A protein surface that mixes lysines and arginines with prolines, glycines and valines poses a problem in recognition. Charged groups give up water reluctantly, exposed backbone needs hydrogen-bond partners at the proper angles, and nonpolar patches need a matching shape. Here such a surface, formed mostly by loops and helices, belongs to a bacterial nucleotide modification associated domain-containing protein, and the binder is an antibody Fv.

Target: MACRYFSYVIPRDYGFAPNPFGGKCTLATCKPNIRKVAKVGDWVFGTSSVAKGASARLVFAMKISEVTNFNDYYRNPDYQFKKPVMNGSLKKMYGDNIYHQISDETDELYWAQDDSHHSLPDGTQNPLNVKRDTETTDRVLISDLFYYFGSNGIKIPEALVGVVCKRGPGHREISQSCAQQLLKMIDNSADVGINGDPIMFTHTFQRYDGK

Starting antibody: VH: EVQLVQSGAEVKKPGASVKVSCKASGYTFTYYDIYWVRQAPGQGLEWIGEITPANGETNFNEKFKSRATLTVDTSTSTAYLELSSLRSEDTAVYYCARLDEDSYWGQGTLVTVSS VL: DIQMTQSPSSLSASVGDRVTITCKASQNIYFELAWFQQKPGKAPKGLIYSADDLESGVPSRFSGSGSGTDFTLTISSLQPEDFATYYCQQGETNNLTFGQGTKVEIK

In silico complex, binder last:
Amino acid sequence: MACRYFSYVIPRDYGFAPNPFGGKCTLATCKPNIRKVAKVGDWVFGTSSVAKGASARLVFAMKISEVTNFNDYYRNPDYQFKKPVMNGSLKKMYGDNIYHQISDETDELYWAQDDSHHSLPDGTQNPLNVKRDTETTDRVLISDLFYYFGSNGIKIPEALVGVVCKRGPGHREISQSCAQQLLKMIDNSADVGINGDPIMFTHTFQRYDGK
Amino acid sequence: EVQLVQSGAEVKKPGASVKVSCKASGYTFTYYDIYWVRQAPGQGLEWIGEITPANGETNFNEKFKSRATLTVDTSTSTAYLELSSLRSEDTAVYYCARLDEDSYWGQGTLVTVSS
Amino acid sequence: DIQMTQSPSSLSASVGDRVTITCKASQNIYFELAWFQQKPGKAPKGLIYSADDLESGVPSRFSGSGSGTDFTLTISSLQPEDFATYYCQQGETNNLTFGQGTKVEIK
Repeated sequence: MACRYFSYVIPRDYGFAPNPFGGKCTLATCKPNIRKVAKVGDWVFGTSSVAKGASARLVFAMKISEVTNFNDYYRNPDYQFKKPVMNGSLKKMYGDNIYHQISDETDELYWAQDDSHHSLPDGTQNPLNVKRDTETTDRVLISDLFYYFGSNGIKIPEALVGVVCKRGPGHREISQSCAQQLLKMIDNSADVGINGDPIMFTHTFQRYDGK
Repeated sequence: EVQLVQSGAEVKKPGASVKVSCKASGYTFTYYDIYWVRQAPGQGLEWIGEITPANGETNFNEKFKSRATLTVDTSTSTAYLELSSLRSEDTAVYYCARLDEDSYWGQGTLVTVSS
Repeated sequence: DIQMTQSPSSLSASVGDRVTITCKASQNIYFELAWFQQKPGKAPKGLIYSADDLESGVPSRFSGSGSGTDFTLTISSLQPEDFATYYCQQGETNNLTFGQGTKVEIK
């Protein structure tokens, strides 16, 4: 099967979606259309916002090595370090391992949300964010082979900007030819793993307000 | 200043084709998709399709896919919609638009099919 | 296909009134919702993108809210230039769809 190449714009890069820390780059929240369909061997590219004339930059690229689900991700001993630590560093506060199913008094299952970037200001569950993250898919994408740039993003070549950075309604996959050009550029200029901090690490911890 | 300037009104007979142009200025044409939307008299907005100028790829509303052709000429920063096998229900104002964090619309092109 | 249903289809209001228009999607579209204003004989004009972000130059009396399937456009104090038809538009799927429109008339 031919591998697929997904691209999306990251409006605010907190190190949450994607979360690049601990030797694994994960996409466990947001982007349900990508999380729903992406397979092991596919690539995901994230680009910076080009609002107000900003240059398009590559924020991360990852090759999917594993697909799991919220419950298995939550319970797996290998991914406990991805759970938020809300009195820790920004890296720890922006952990993305936040969902698991619990039962109520009637044995109905519902998604529990840990105190996180997606919780209300008082740390309680944010029902709007729970709905956004869990309604369409419970899949979690995990990568062992990734390049995370954050604030040190590589400028996207002018010829590729209009292809890679989907602006406006809808979404797209990029061609193998386009993806190979990006991957060659990355190989020439960066090491595997983390090459910079999340763009938003110059700010205090923030809760996601739906934007 | 971003502008989309469309070609003038057209009167066509059923079965004919029409080609509407949309000339973009004030921005890098290949950075943004062009969307085509129409509005029949007294009706709402209907999406026809979109084109990516950087590589010419298109995406269509299935209703129009067999009759609509979208193209661009990047040397003149111009997008084109061609609609074939026209019917009376194709009488509408046709718009091109750039839809993102700021949206820009052409002035519209009235296409009238039959008198 | 995602259907977008606006309510009401029309309304009459006076200058200074608070006006609320709703838009309901048949499926979850997250925050991929835009609002447009159209005056008679004119092209549409964008107001809101991503459910609640104002486009440049749009007066602050316009605001958007909602996510998922239920969205609202609010005009906090209606002005004479605001009577128009308003459309919502979803951009979550590659088959873009508009609401049927809401006509705002001056009483």

All structures and changes in binding described here are computed, and none is measured. Antibody residues are marked heavy or light and numbered sequentially along each chain; unmarked residues belong to the target. Each step mutates the template, the best design so far, and is compared with it.

The first step is light E92K, in CDR-L3, where the glutamate hydrogen-bonds to N33. The mutation is predicted to destabilize the complex greatly, and no reliable binding geometry emerges. Lysine cannot accept a hydrogen bond, and its positive charge may be unwelcome on a surface already rich in basic residues.

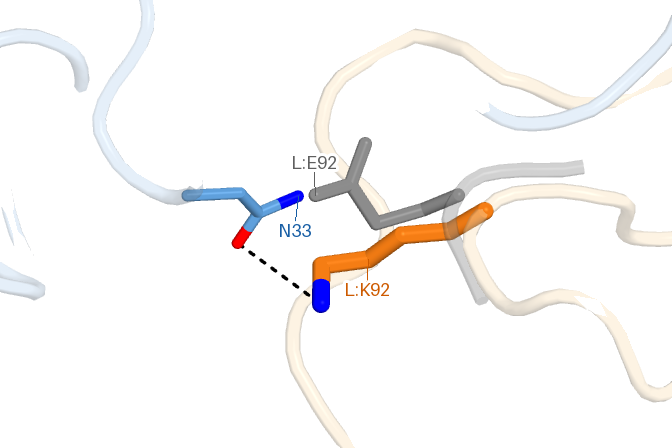
Light E92K near N33, with the old side chain gray, the new one orange and target residues blue. Each close-up shows one of several predicted models, with close polar atoms joined by dashes; the text counts only contacts that most of the models share.

Heavy E101W replaces a CDR-H3 glutamate that only grazes A51. The predicted result is a large destabilization, with the antibody's placement left uncertain. The sparse original contact does not explain this, although the indole may be too bulky or the lost charge may matter.

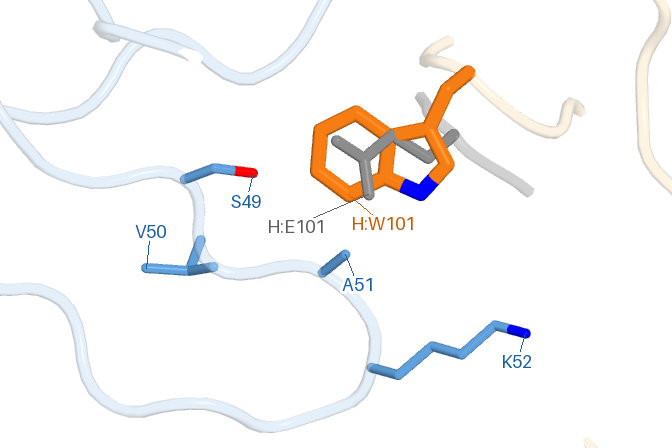
Heavy E101W beside S49, V50, A51 and K52.

The next step combines light Y30W + N94K + L96V. In CDR-L1, light Y30 rests against P32 and T136 and hydrogen-bonds to the latter. In CDR-L3, light N94 lies against H171 and bonds to its backbone, while light L96 touches P169. Together the mutations are predicted to destabilize the complex severely. No dependable structure results, so the effects of a larger ring, an added positive charge and a shorter aliphatic chain cannot be separated.

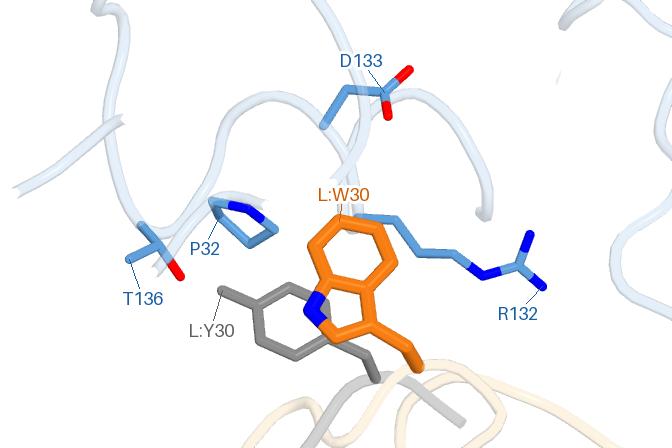
Light Y30W with P32, R132, D133 and T136.

Heavy N55D alters a CDR-H2 asparagine that sits against V163. It is predicted to stabilize the complex and becomes the template. The aspartate, nearly identical in shape, keeps the same contact. With no new bond to account for the gain, general attraction to the basic surface is a plausible cause.

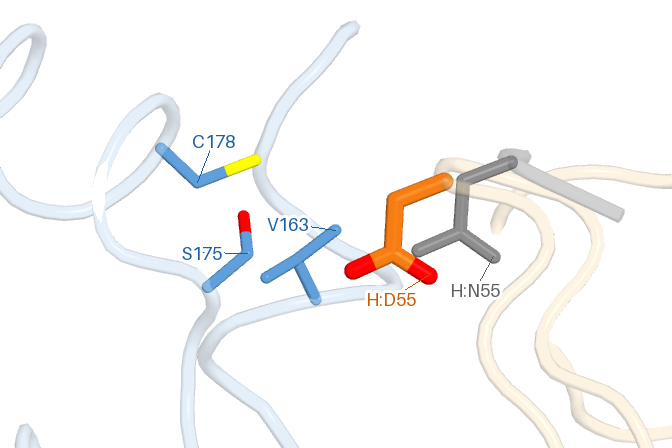
Heavy N55D with V163, S175 and C178.

Light E92D shortens a residue whose backbone, in this template, hydrogen-bonds to H171. A large destabilization is predicted, and the antibody finds no well-defined position. Since both aspartate and lysine fare badly here, negative charge alone appears insufficient, and the reach of glutamate probably matters.

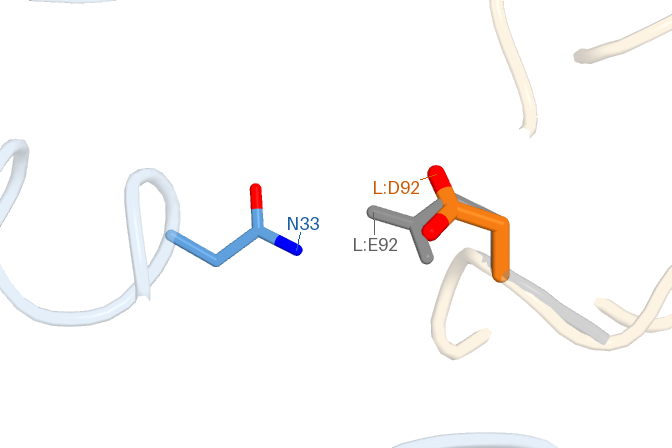
Light E92D near N33, with the variant superimposed on the earlier design's pose.

Heavy T52I + heavy D55S + light N94D changes residues that respectively touch R172, touch V163 and bond to the H171 backbone. The combination is predicted to destabilize the complex sharply, leaving no trustworthy arrangement to inspect. It removes a hydroxyl, the recently added carboxylate and an amide donor, and any of these losses could contribute.

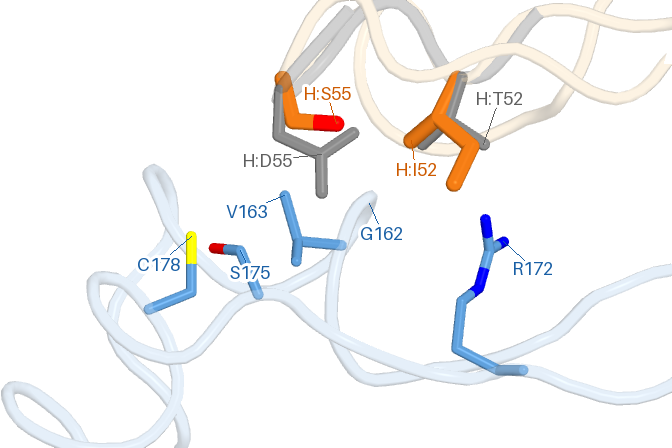
Heavy T52I + D55S with G162, V163, R172, S175 and C178.

In heavy Y32S + light Y30D + light S50L, the heavy CDR-H1 tyrosine starts against R167 and the light tyrosine against R132, while the CDR-L2 serine bonds through its backbone to K211. This set is predicted to stabilize the complex and is carried forward.

The antibody shifts on the target. Light D30 forms a salt bridge with R132, bonds to the K31 backbone and touches P32, and light L50 meets P11. Heavy S32 scarcely reaches R167, but heavy Y31 now lies against that arginine, and heavy E101 gains a hydrogen bond to S49. Heavy Y35 and heavy L99 lose their contacts with P169, and light F31 leaves G210. Pairing acid with arginine and leucine with proline makes chemical sense, but no single mutation can take the credit.

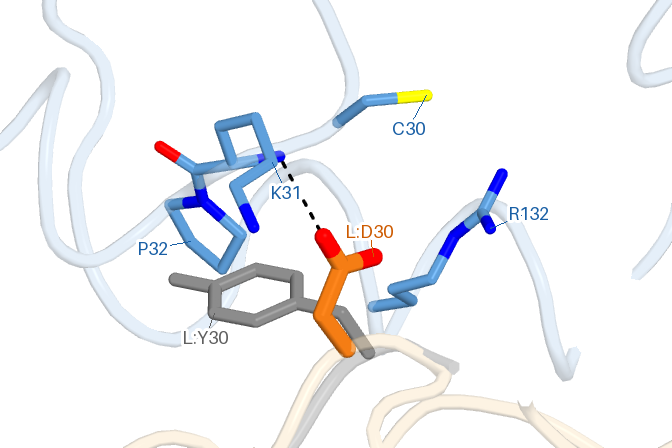
Light Y30D with C30, K31, P32 and R132, the old binder superimposed on the new pose.

Heavy D55G removes the side chain resting on V163, and is predicted to destabilize the complex. Glycine makes no persistent contact with the target. The loss of packing and charge, perhaps with a more flexible loop, is the likely cost.

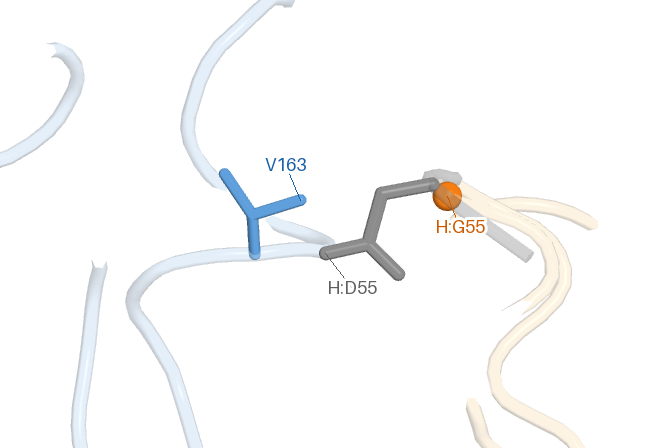
Heavy D55G beside V163.

Heavy D100W exchanges a CDR-H3 aspartate lying against R167 for a large aromatic residue. The prediction is a less stable complex. Tryptophan settles on G168 and P169, and heavy Y35 and heavy L99 regain P169, but heavy E101 loses its packing on S49 and light E32 its bond to the G170 backbone. The added nonpolar contact apparently fails to repay these losses and the removal of an acid beside arginine.

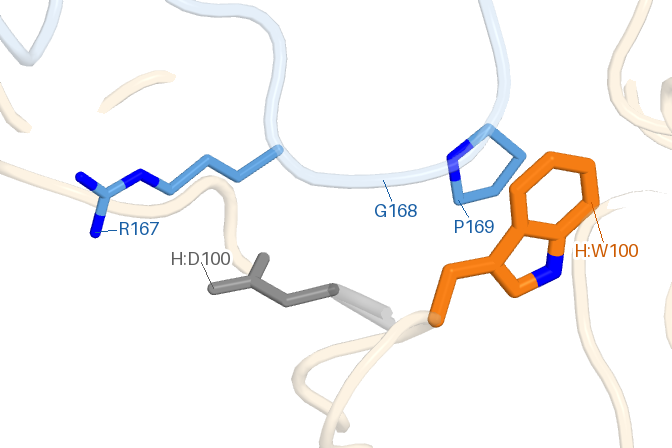
Heavy D100W with R167, G168 and P169.

Heavy Y31I + D55N replaces the CDR-H1 tyrosine spanning V161 and R167 and restores asparagine beside V163. The pair is predicted to destabilize the complex substantially. Both new residues keep the same partners, and light N94 and light L96 even gain contacts, so the pattern of contacts offers little explanation. The reversion undoes an earlier gain, and isoleucine may cover the arginine less well than a flat ring.

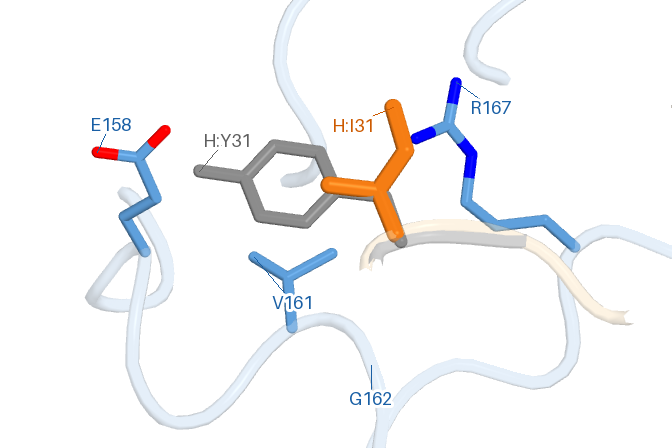
Heavy Y31I with E158, V161, G162 and R167.

Heavy Y31K changes the same tyrosine alone, again starting from its contacts with V161 and R167. A marked destabilization is predicted. Lysine makes a salt bridge with E158, but it leaves V161 and brings positive charge close to R167. Heavy E101 also loses its packing on S49 and its bond to the V50 backbone. Repulsion and lost aromatic packing probably outweigh the new ion pair.

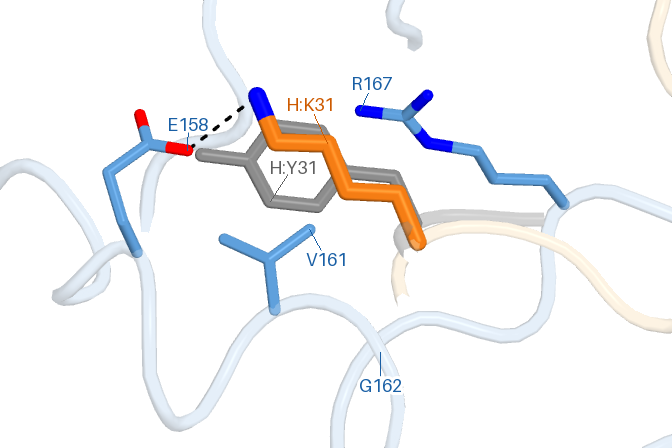
Heavy Y31K with E158, V161, G162 and R167.

Heavy T52S takes a methyl group from a CDR-H2 threonine that hydrogen-bonds to R172. This is predicted to destabilize the complex. Serine loses the bond and only brushes G162, suggesting that threonine's branch holds the hydroxyl in a useful orientation.

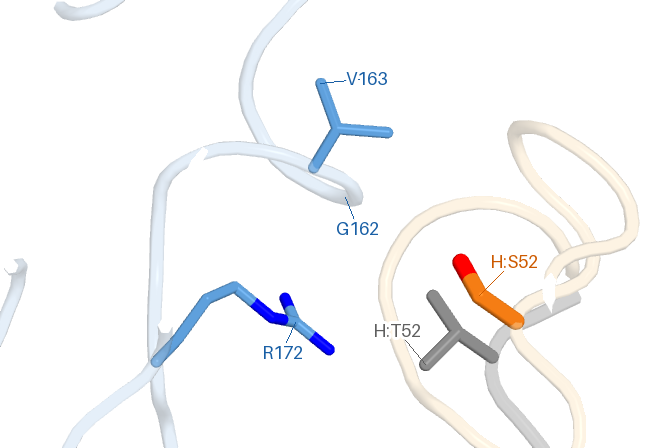
Heavy T52S with G162, V163 and R172.

Light E32F replaces a CDR-L1 glutamate that forms a salt bridge with K31 and bonds to the G170 backbone. The complex is predicted to be far less stable. Phenylalanine lies against K31 but can make neither polar interaction, which likely leaves the lysine's charge poorly compensated.

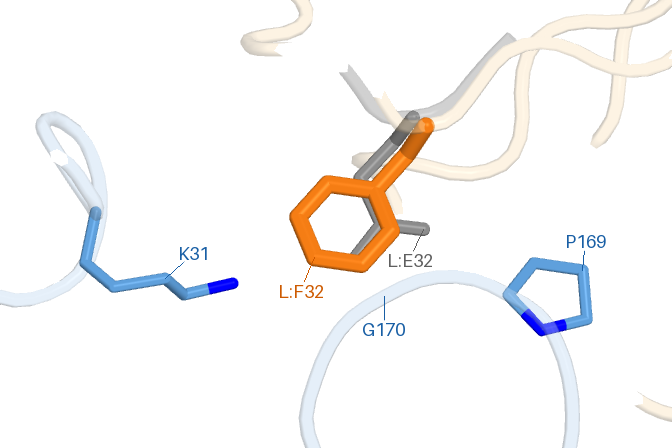
Light E32F with K31, P169 and G170.

Heavy Y35V + A54F changes a tyrosine hydrogen-bonded to K166 and a CDR-H2 alanine touching G162. It is predicted to destabilize the complex greatly. Valine makes no lasting target contact, while phenylalanine spreads over G162 and V163. Although the light chain gains contacts, heavy D33 and heavy E50 both lose their salt bridges to K166. Disruption around this lysine is a likely cause, but either mutation could be responsible.

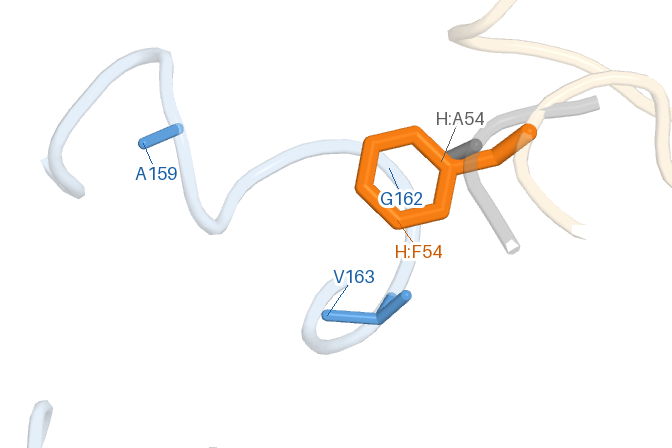
Heavy A54F with A159, G162 and V163.

Heavy Y35D + E50V + E101M alters the tyrosine bonded to K166, a CDR-H2 glutamate paired with the same lysine, and the glutamate that bonds to S49 and the backbone of V50 and A51. Here the predicted destabilization is large. Heavy D35 and heavy V50 hold no steady contact, and methionine moves onto V9. The salt bridge from heavy D33 to K166 disappears, as does the backbone bond from light G91 to G170. Giving up so many polar interactions plausibly costs more than the new contacts return.

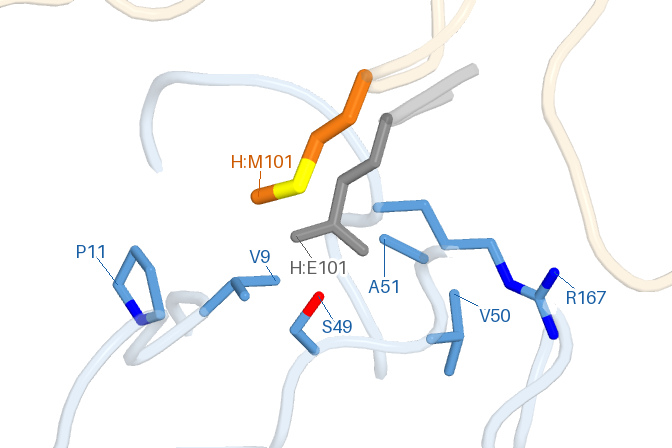
Heavy E101M with V9, P11, S49, V50, A51 and R167.

Heavy E50D shortens the glutamate paired with K166. Predicted stability is essentially unchanged, and the template stays. The aspartate has no consistent target contact, so this salt bridge appears dispensable, perhaps because heavy D33 also serves the lysine.

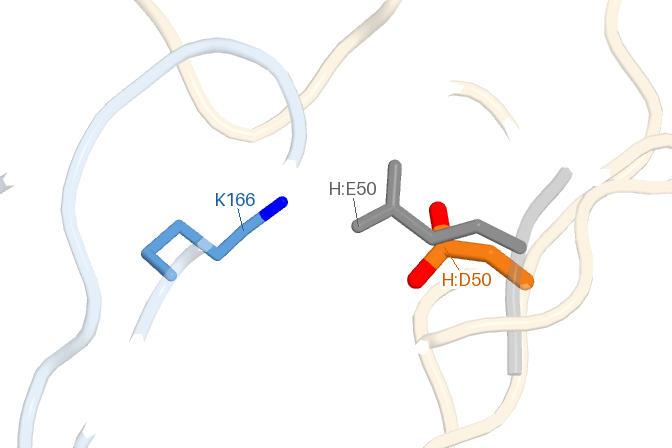
Heavy E50D beside K166.

Heavy Y35D + light F31D replaces the tyrosine bonded to K166 and a CDR-L1 phenylalanine lying against P11 and R132. The pair is predicted to stabilize the complex and becomes the template. Light D31 forms a salt bridge with R132, light D30 gains one with K31, and heavy E101 trades its bond to the A51 backbone for a backbone-to-backbone bond with R167. Heavy D35 again has no steady contact. The new ion pairs offer a likely explanation, though neither mutation is tested alone. Heavy Y35D is evidently tolerated in this setting, so it need not be the cause of the loss seen with heavy E50V + E101M.

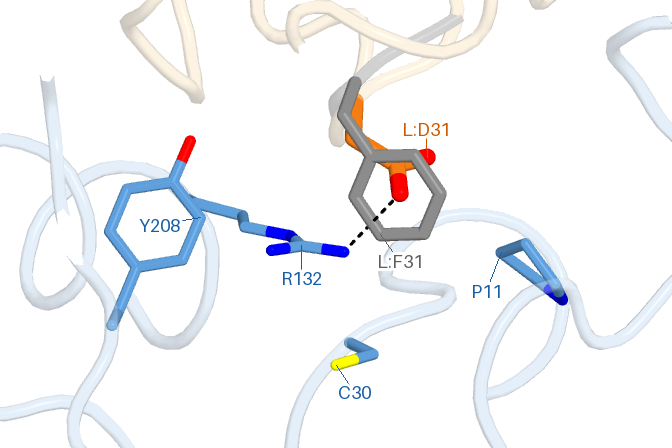
Light F31D with P11, C30, R132 and Y208.

This design is the best overall, with a confidently modelled interface and a predicted stability far above that of the starting complex. It carries heavy Y32S + Y35D + N55D and light Y30D + F31D + S50L.

Final antibody: VH: EVQLVQSGAEVKKPGASVKVSCKASGYTFTYSDIDWVRQAPGQGLEWIGEITPADGETNFNEKFKSRATLTVDTSTSTAYLELSSLRSEDTAVYYCARLDEDSYWGQGTLVTVSS VL: DIQMTQSPSSLSASVGDRVTITCKASQNIDDELAWFQQKPGKAPKGLIYLADDLESGVPSRFSGSGSGTDFTLTISSLQPEDFATYYCQQGETNNLTFGQGTKVEIK

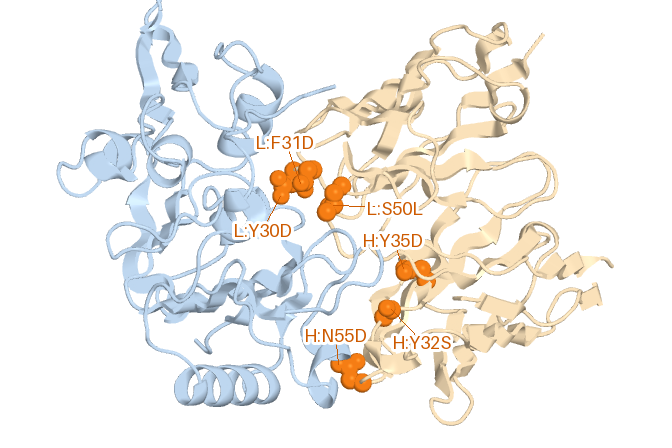
The final complex, with the target pale blue, the binder pale orange and side chains that differ from the start as orange spheres.

The predictions favor a binder that places carboxylates precisely against the target's basic residues. Light D30, D31 and E32 surround the target's K31 and R132, heavy D33 pairs with K166 and R172, and heavy D100 lies against R167. Light D52 and D53 also pair with R12, although these positions and heavy D33 are never mutated. Glutamate is preferred at light 92, facing N33, and at heavy 101, facing S49 and the neighboring backbone.

Shape matters alongside charge. The models favor tyrosine at heavy 31 across V161 and R167, threonine at heavy 52, and aspartate at heavy 55 against V163. They accommodate a small residue at heavy 54 and leucine at light 50 against P11. Light G91 bonds to the G170 backbone, and light framework residues extend the interface toward L128, K131 and G210. Heavy 35 and heavy 50 appear more forgiving.

The predictions argue against adding lysine to this basic site, replacing interface acids with aromatic rings, disturbing the pairing of heavy D33 with K166, and shortening light E92 or heavy T52, even when the functional group is preserved.